Mutating a helical minibinder against a head-tail connector protein

The target is a head-tail connector protein from Eubacteriales, or possibly one domain of it: MTLEELKSWIHVDFNDDDGKLEIIRCASIEYIEDALGRYNEKRAKQKLLVATLAEDMYEKNRYTVDDKDEKVRYIIKSIINQEQLIGDDFVK

The starting minibinder has 85 residues: QSLLEAALERLDSGNPMSKEDQINLINLAIRMSIRIIRRARRKLREYRRRHGRSPRVDRKAREIIRDALENILTLLSIREAILNQ

Predicted structure:
């Protein structure tokens, strides 16, 4: 799925978020590759899954800057917790 | 780890951070989140090689990776907002 296809899917007709959308597009494809082993662009279900995941990520991040310090604080705590999960009980 | 704990202390202090310090902290958090993705993918591959596929372990790895990706996207949005001030 191309950047222009994603923009059409989510009804974005401006270019201001192209950098963010390209990252979201790539991340969504990588997520599907991790889950399925391969992303097949010709399979409509897979293309729909990528588009839906990318739309969800984009909408979660629209207008997200009201309290930057609190969001960064939360993310840093999340990183610490995720590293513990990988180290301690990932395989249990 | 110690860098992340120092960052929390600075944020908890309520003292203003310079634009440069804010960007450096954001970039650190992004790097650590990318490392989380790489570690989770590596651990999943090692687990599958040794034990085969497990729906429980697959789900746990996917959740960690998805959360780290969402954190990166939020951090990129915040960095963009800071640079545009």
């Amino acid at each position: 799925m191309t950047l222009e296809e994603l923009k059409s899917w989510i009804h974005v007709d401006f270019n201001d978020d192209d950098g963010k959308l390209e990252i979201i597009r790539c991340a969504s494809i990588e997520y599907i590759e991790d889950a399925l082993g391969r992303y097949n662009e010709k399979r409509a279900k897979q293309k729909l899954l990528v588009a839906t995941l990318a739309e969800d990520m984009y909408e979660k991040n629209r207008y997200t800057v009201d309290d930057k310090d609190e969001k960064v604080r939360y993310i840093i705590k999340s990183i610490i917790n995720q590293e513990q999960l990988i180290g301690d009980d990932f395989v249990k | 780890q110690s860098l992340l704990e120092a960052a929390l202390e600075r944020l908890d202090s309520g003292n203003p951070m310079s634009k440069e310090d804010q960007i450096n902290l954001i970039n650190l958090a992004i790097r650590m989140s990318i490392r989380i993705i790489r570690r989770a993918r590596r651990k999943l591959r090692e687990y599958r090689r040794r034990h085969g596929r497990s729906p429980r372990v697959d789900r746990k790895a996917r959740e960690i990776i998805r959360d780290a990706l969402e954190n990166i996207l939020t951090l990129l949005s915040i960095r963009e907002a800071i640079l545009n001030q």

The site is mostly helical. Binder helix 1 lays L4, L8 and L11 along target V72, R73, I76 and I80, with D12 salt-bridged to target R73. Helix 2 continues over target I79, E83 and I86. Helix 3 runs from the target's F90 loop past its I75 and M57 to its K68. From here on, residues belong to the binder unless labelled as the target's.

Every structure and outcome here is a computed prediction, untested by experiment. Each variant is built on and compared with the reference, the best design so far, which at first is the starting sequence.

Predicted binding by the M32F/K60R/D67R/L73Q variant resembles that of the reference. R60 adds a hydrogen bond to the backbone of target F90, and R67 settles against target Q82. However, F32 only grazes target I79, and Q73 lets go of target M57. Gains and losses may cancel, and the reference stays.

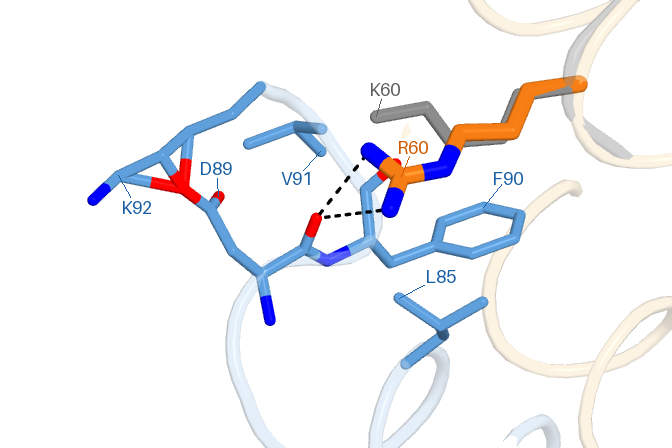
K60R beside target D89 and F90, with the old binder laid onto the new pose, the old side chain gray, the new one orange and target residues blue. Only one of the repeated predictions is pictured each time, with dashes for its possible hydrogen bonds; the description keeps to bonds found in a majority of the models.

When A40M/L73I is introduced, modelled binding holds steady. The longer M40 reaches target F90 as well as I86, and I73 extends its contact from target M57 to I24 and N61. Binder I64 meanwhile loses target F90. The wider packing brings no evident benefit and is not kept.

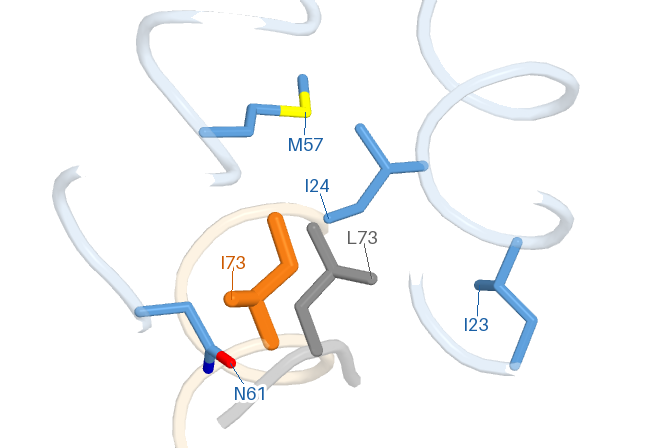
L73I with target I23, I24, M57 and N61.

For I36A/R39N, the prediction is a loss of binding. In the reference, I36 sits among target I79, Q82, E83 and I86, and R39 also leans on target I86. Alanine could leave that surface poorly covered, but both residues change together and the variant cannot be placed reliably, so this remains an inference.

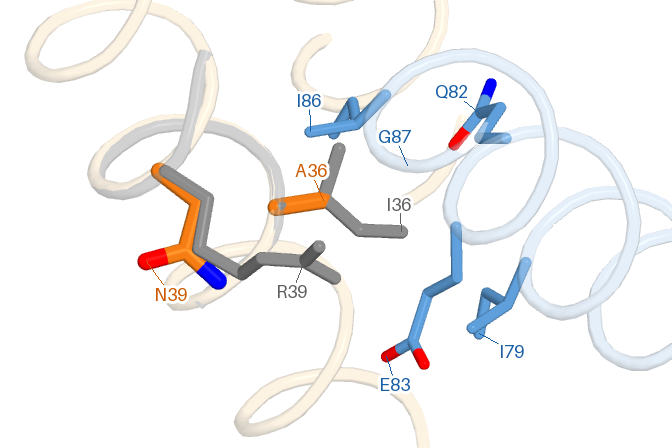
I36A/R39N laid onto the earlier design's pose, near target I79, Q82, E83 and I86.

With I34K/S77L, predicted binding moves upward. Position 34 makes no lasting contact before or after. Where S77 only brushed target N61, leucine rests against target I23 and N61, and binder L69 picks up target Y31. Covering a nonpolar residue with leucine is a plausible benefit, though neither mutation is tested alone. This variant becomes the reference.

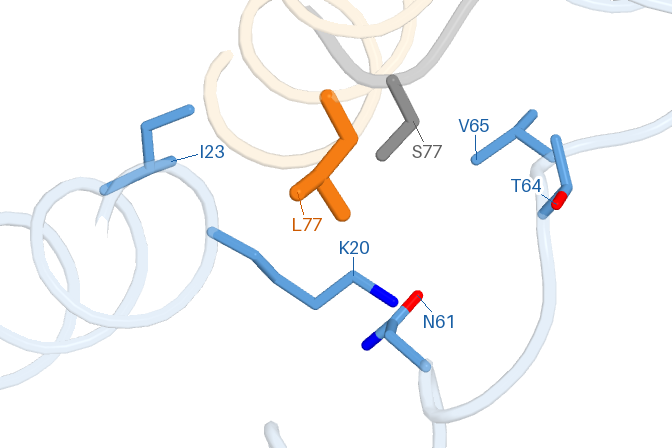
S77L with target K20, I23 and N61.

Computed binding by L25V/R39S/R66V/L75W trails the reference by a wide margin. The old residues touched target I76, I86, Y31 and I75, respectively, and R39 also paired with target E83. Tryptophan may be too bulky beside target I75, but there is no dependable pose from which to assign blame.

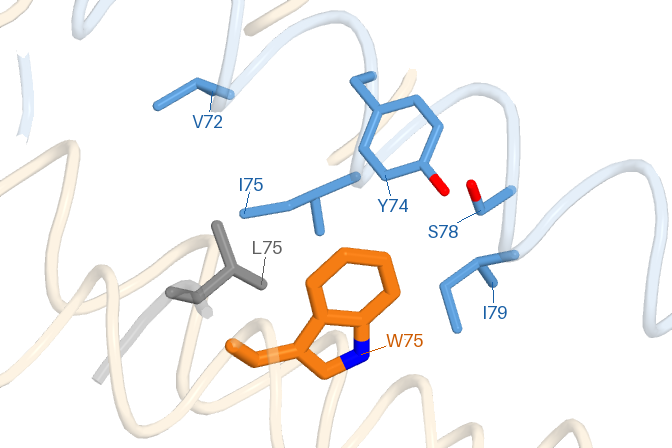
L75W with target V72, I75 and I79.

Introducing R39Q/R66Q leaves expected binding about where it was. The glutamines still lie against target I86 and Y31, as the arginines did, while both position 39 and R35 lose their salt bridges to target E83. Those charge pairs appear dispensable. The reference is unchanged.

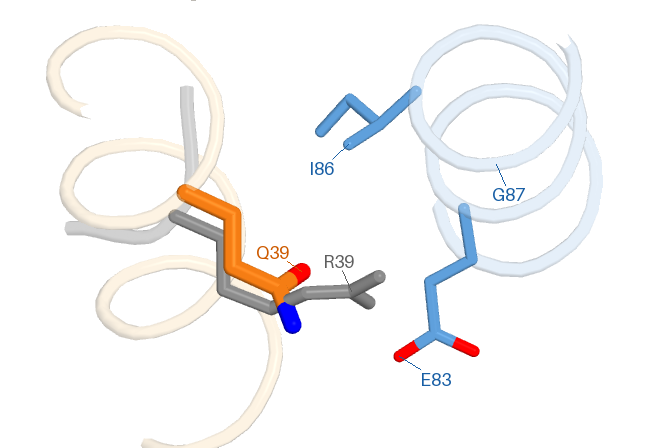
R39Q with target E83, I86 and G87.

The computed verdict on E5K/Q85R is weaker binding. E5 and Q85 had only glancing contacts, with target I80 and K68 respectively, and the variant has no reliable placement. Arginine near the target's lysine could be repulsive, but the contacts do not really explain the loss.

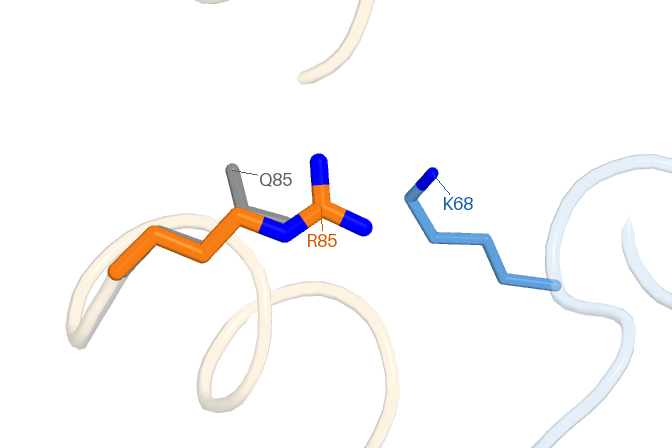
Q85R laid onto the earlier design's pose, near target K68.

For A29L/L69F, the direction of predicted binding is sharply upward. A29 scarcely reached target I79, whereas leucine meets target I76 and I79. L69 lay against target Y31 and D34, whereas phenylalanine nestles among target A27, Y31, L53 and M57. R66 also gains a salt bridge to target D56, despite approaching the like charge of target K60, while L25 and I78 lose some packing. Both larger side chains seem to fill hydrophobic space, though their shares of the gain are unknown. Both pass into the new reference.

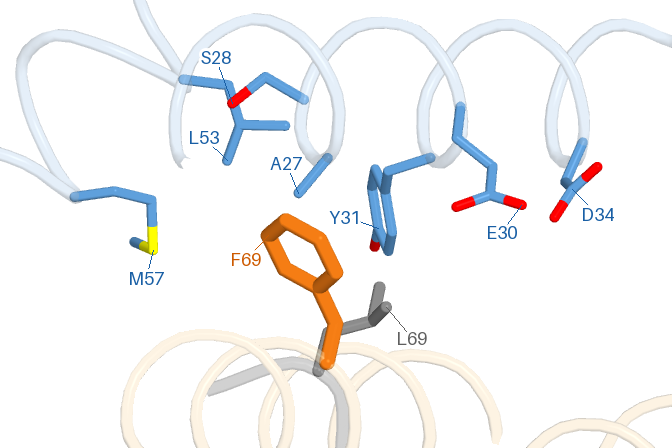
L69F with target A27, Y31, D34, L53 and M57.

Modelled binding by L8V/A40L/E70D/N71S falls far short of the reference. V8 keeps target I76 but no longer reaches target R73 or K77. D70 loses both the glutamate's packing against target M57 and its salt bridge to target K60, and S71 drops the hydrogen bond to target S78. R66 also parts from target D56. The shortened side chains probably cost more than L40 recovers against target I86 and F90.

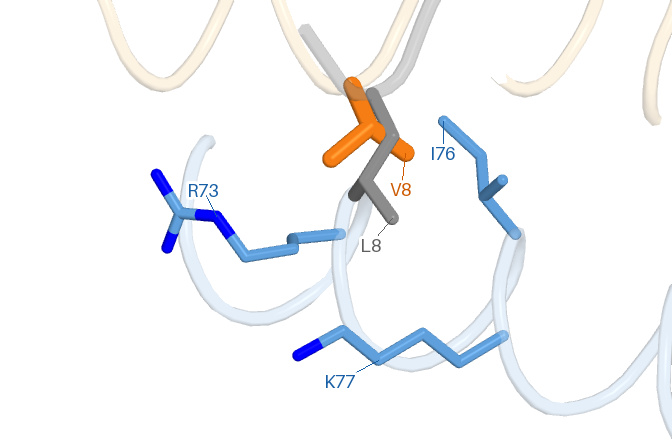
L8V with target R73, I76 and K77.

When L44Y/R66F/F69V/N71I goes into the reference, predicted binding declines steeply. Of the patch that held the F69 ring, valine retains only target Y31. F66 also meets that tyrosine but cannot form the salt bridge to target D56. I71 trades the hydrogen bond to target S78 for contact with target I79, and Y44 remains marginal. Vacating the hydrophobic patch is a plausible cause, entangled with the polar losses.

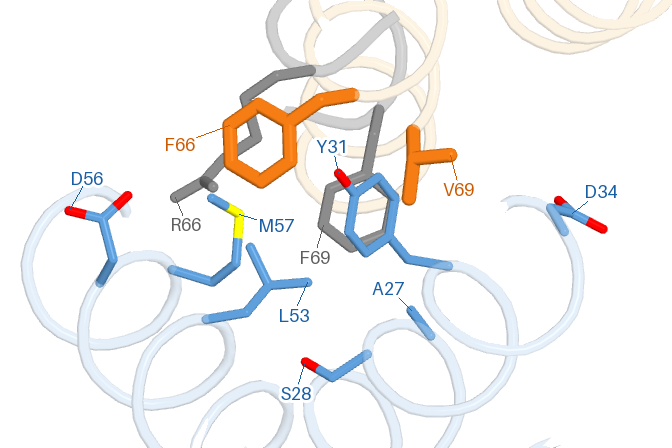
F69V and R66F with target Y31, L53, D56 and M57.

The prediction for L11Y/A61V/I64T/I65V is essentially no change in binding. Y11 exchanges target R73 for I76. Binder T64 gives up target L85 and I86 but, like V61, stays on target F90, and position 65 still only skims target Y31. These positions seem fairly accommodating, and the reference stands.

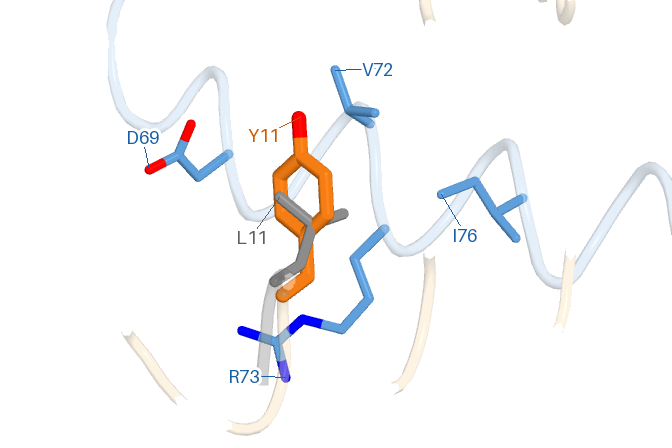
L11Y with target D69, V72, R73 and I76.

With K60R/F69I/L73Q/L76I, computed binding drops a long way. I69 loses the whole patch around target Y31, I76 leaves target I23, and Q73 abandons target I23, I24 and M57. R60 keeps the hydrogen bond to the backbone of target D89, but the R66 salt bridge goes. K60R and L73Q were tolerated in an earlier background, so suspicion leans toward positions 69 and 76, where isoleucine's branching near the backbone may fit poorly.

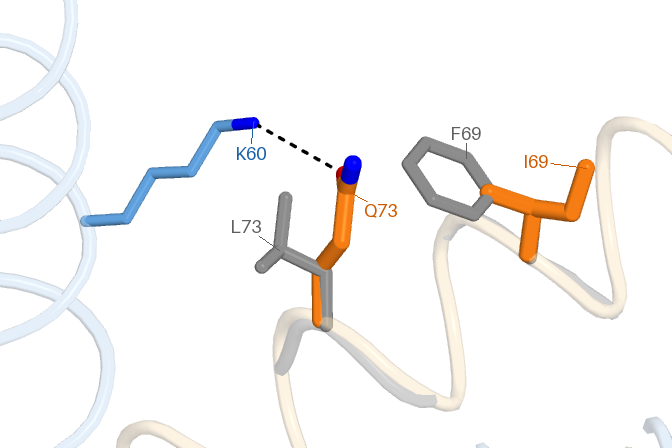
L73Q and F69I with target K60, the old binder laid onto the new pose.

Predicted binding by L44A/K60M/I64L/L73V surpasses that of the reference. M60 stays on target F90 without the lysine's hydrogen bond to the backbone of target D89. L64 adds target Q82 to its contacts with target L85, I86 and F90, and A40 closes onto target I86. V73 retains only target M57, and A44 remains peripheral. A better nonpolar fit near target F90 could explain the gain, although no mutation is isolated. The whole set is carried forward as the reference.

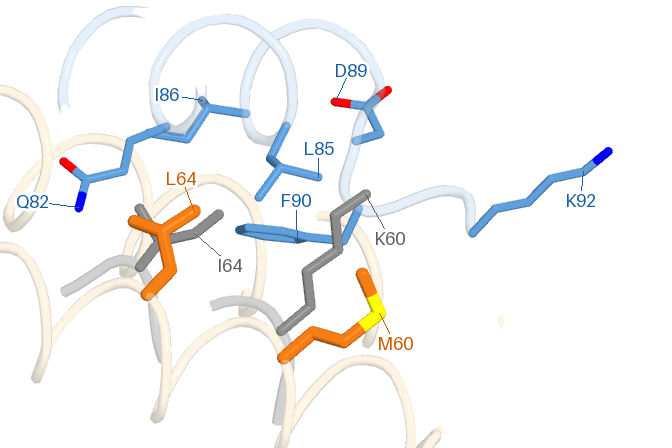
I64L and K60M with target Q82, L85, I86, D89 and F90.

Once R39A/N71L is added, modelled binding stays level. A39 still touches target I86 but loses the salt bridge to target E83. L71 lies against target I75 and S78 without the asparagine's hydrogen bond. Neither polar interaction looks essential, though a new hydrogen bond from K43 to the backbone of target I86 may compensate. The pair is not retained.

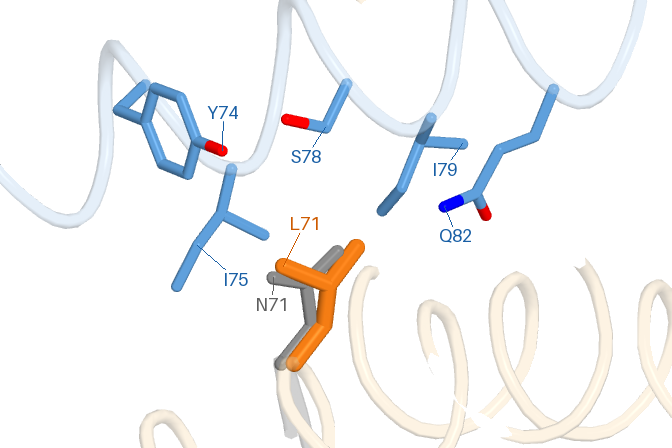
N71L with target I75, S78 and I79.

The call for R39M/L75F/L76E/I82M is a large loss in predicted binding. E76 puts a charge where leucine covered target I23, and that contact nearly vanishes. F75 reaches target V72 as well as I75, yet the hydrogen bonds from N71 to target S78 and from T74 to target N61 disappear, perhaps because the ring displaces the helix. M39 loses a salt bridge that already looked expendable, and M82 stays at the fringe.

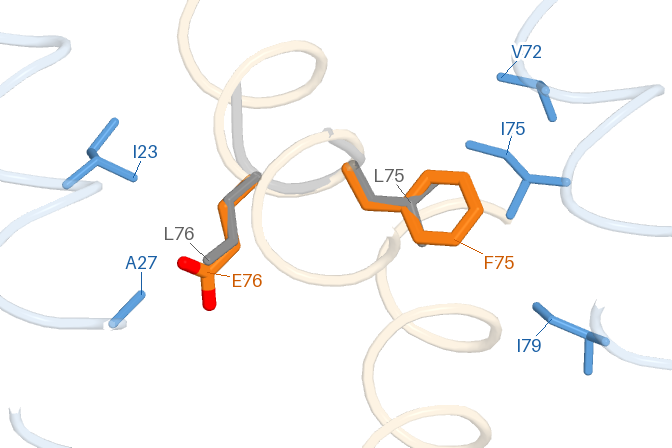
L75F and L76E with target I23, A27, V72 and I75.

For A40T/N71S, expected binding shows no clear movement. Position 40 shifts from target I86 to F90, and S71 keeps target I75 while losing the hydrogen bond to target S78. This suggests that N71S alone did not drive the earlier steep loss in which it appeared. The reference remains.

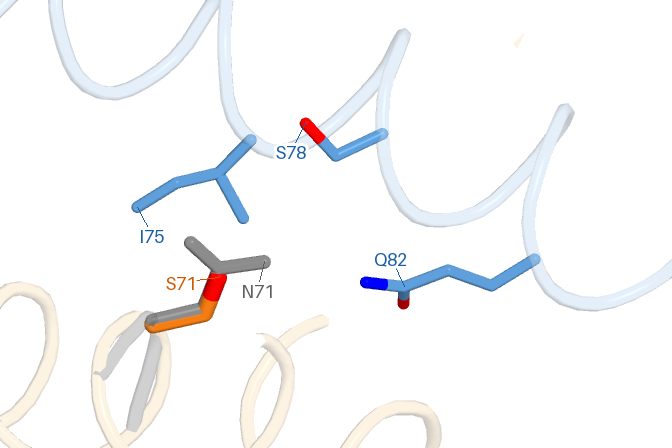
N71S with target I75, S78 and Q82.

Computed binding by A7V/L64V is much like that of the reference. V7 firms up a faint contact with target I76, while V64 keeps target Q82 but withdraws from target L85, I86 and F90. Either the changes offset each other or position 64 tolerates a smaller residue, as it did with threonine. Neither is adopted.

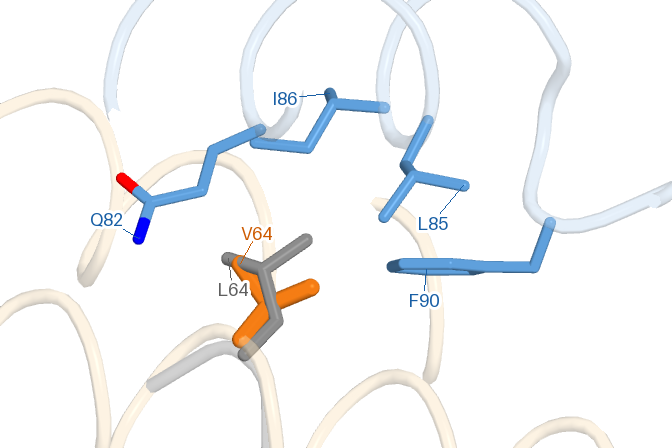
L64V with target Q82, L85, I86 and F90.

When K43I/L75I is introduced, predicted binding holds. I43 gives up target I86 and a salt bridge to target D89, resting instead on target F90 and V91. Binder I75 meets target I75 just as leucine did, suggesting that a similarly sized aliphatic residue suffices. The reference is kept.

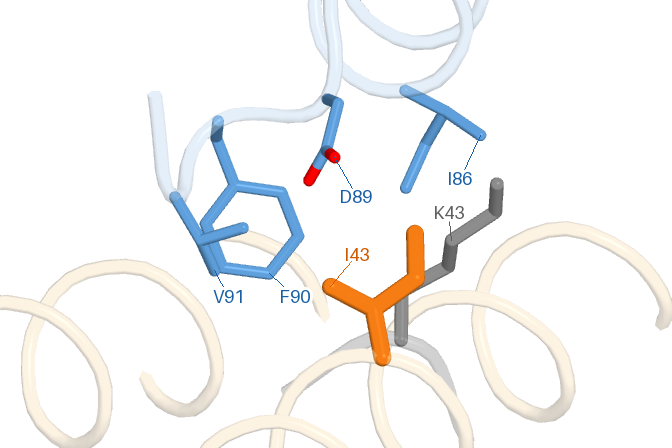
K43I with target I86, D89, F90 and V91.

The modelled result for V57L/A81I is no real change in binding. The larger residues keep the same partners, target F90 for L57 and target V65 for I81. The extra bulk apparently finds little more to cover, and the mutations are left behind.

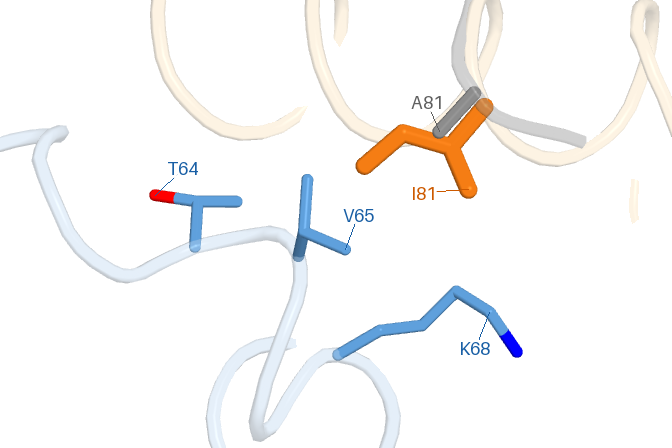
A81I with target T64, V65 and K68.

The best design overall is therefore A29L/I34K/L44A/K60M/I64L/L69F/L73V/S77L, with a confidently modelled interface and far better predicted binding than the start: QSLLEAALERLDSGNPMSKEDQINLINLLIRMSKRIIRRARRKAREYRRRHGRSPRVDRMARELIRDAFENIVTLLLIREAILNQ

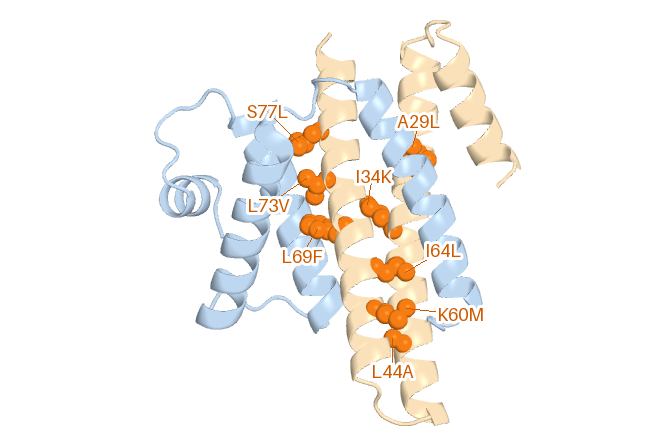
The whole final complex, with the target pale blue, the binder pale orange and side chains that differ from the start as orange spheres.

Against this target, the predictions favor well-fitted hydrophobic packing across neighboring surfaces. Along the target helix bearing I76, I79 and I86, they favor full-sized aliphatic side chains at binder L4, L8, L29 and I36, with D12 paired to target R73. On the adjoining surface, they favor an aromatic ring at position 69 among target A27, Y31, L53 and M57, and leucines at 76 and 77 over target I23. Position 75 suits leucine or isoleucine. Positions 57, 60, 61 and 64 surround target F90 and are nonpolar in the best design, with some latitude in size.

The salt bridges to target E83 and D89 and the hydrogen bond to target S78 appear negotiable. R66 and E70, facing target D56 and K60, are safer kept once F69 is present. The predictions disfavor shortening L8 or I36, replacing F69 with valine or isoleucine, putting a large aromatic at 75, and changing L76 to isoleucine or glutamate, and they also count against the added positive charges at 5 and 85. Each of these changes came with other mutations, so these preferences are inferred from combinations.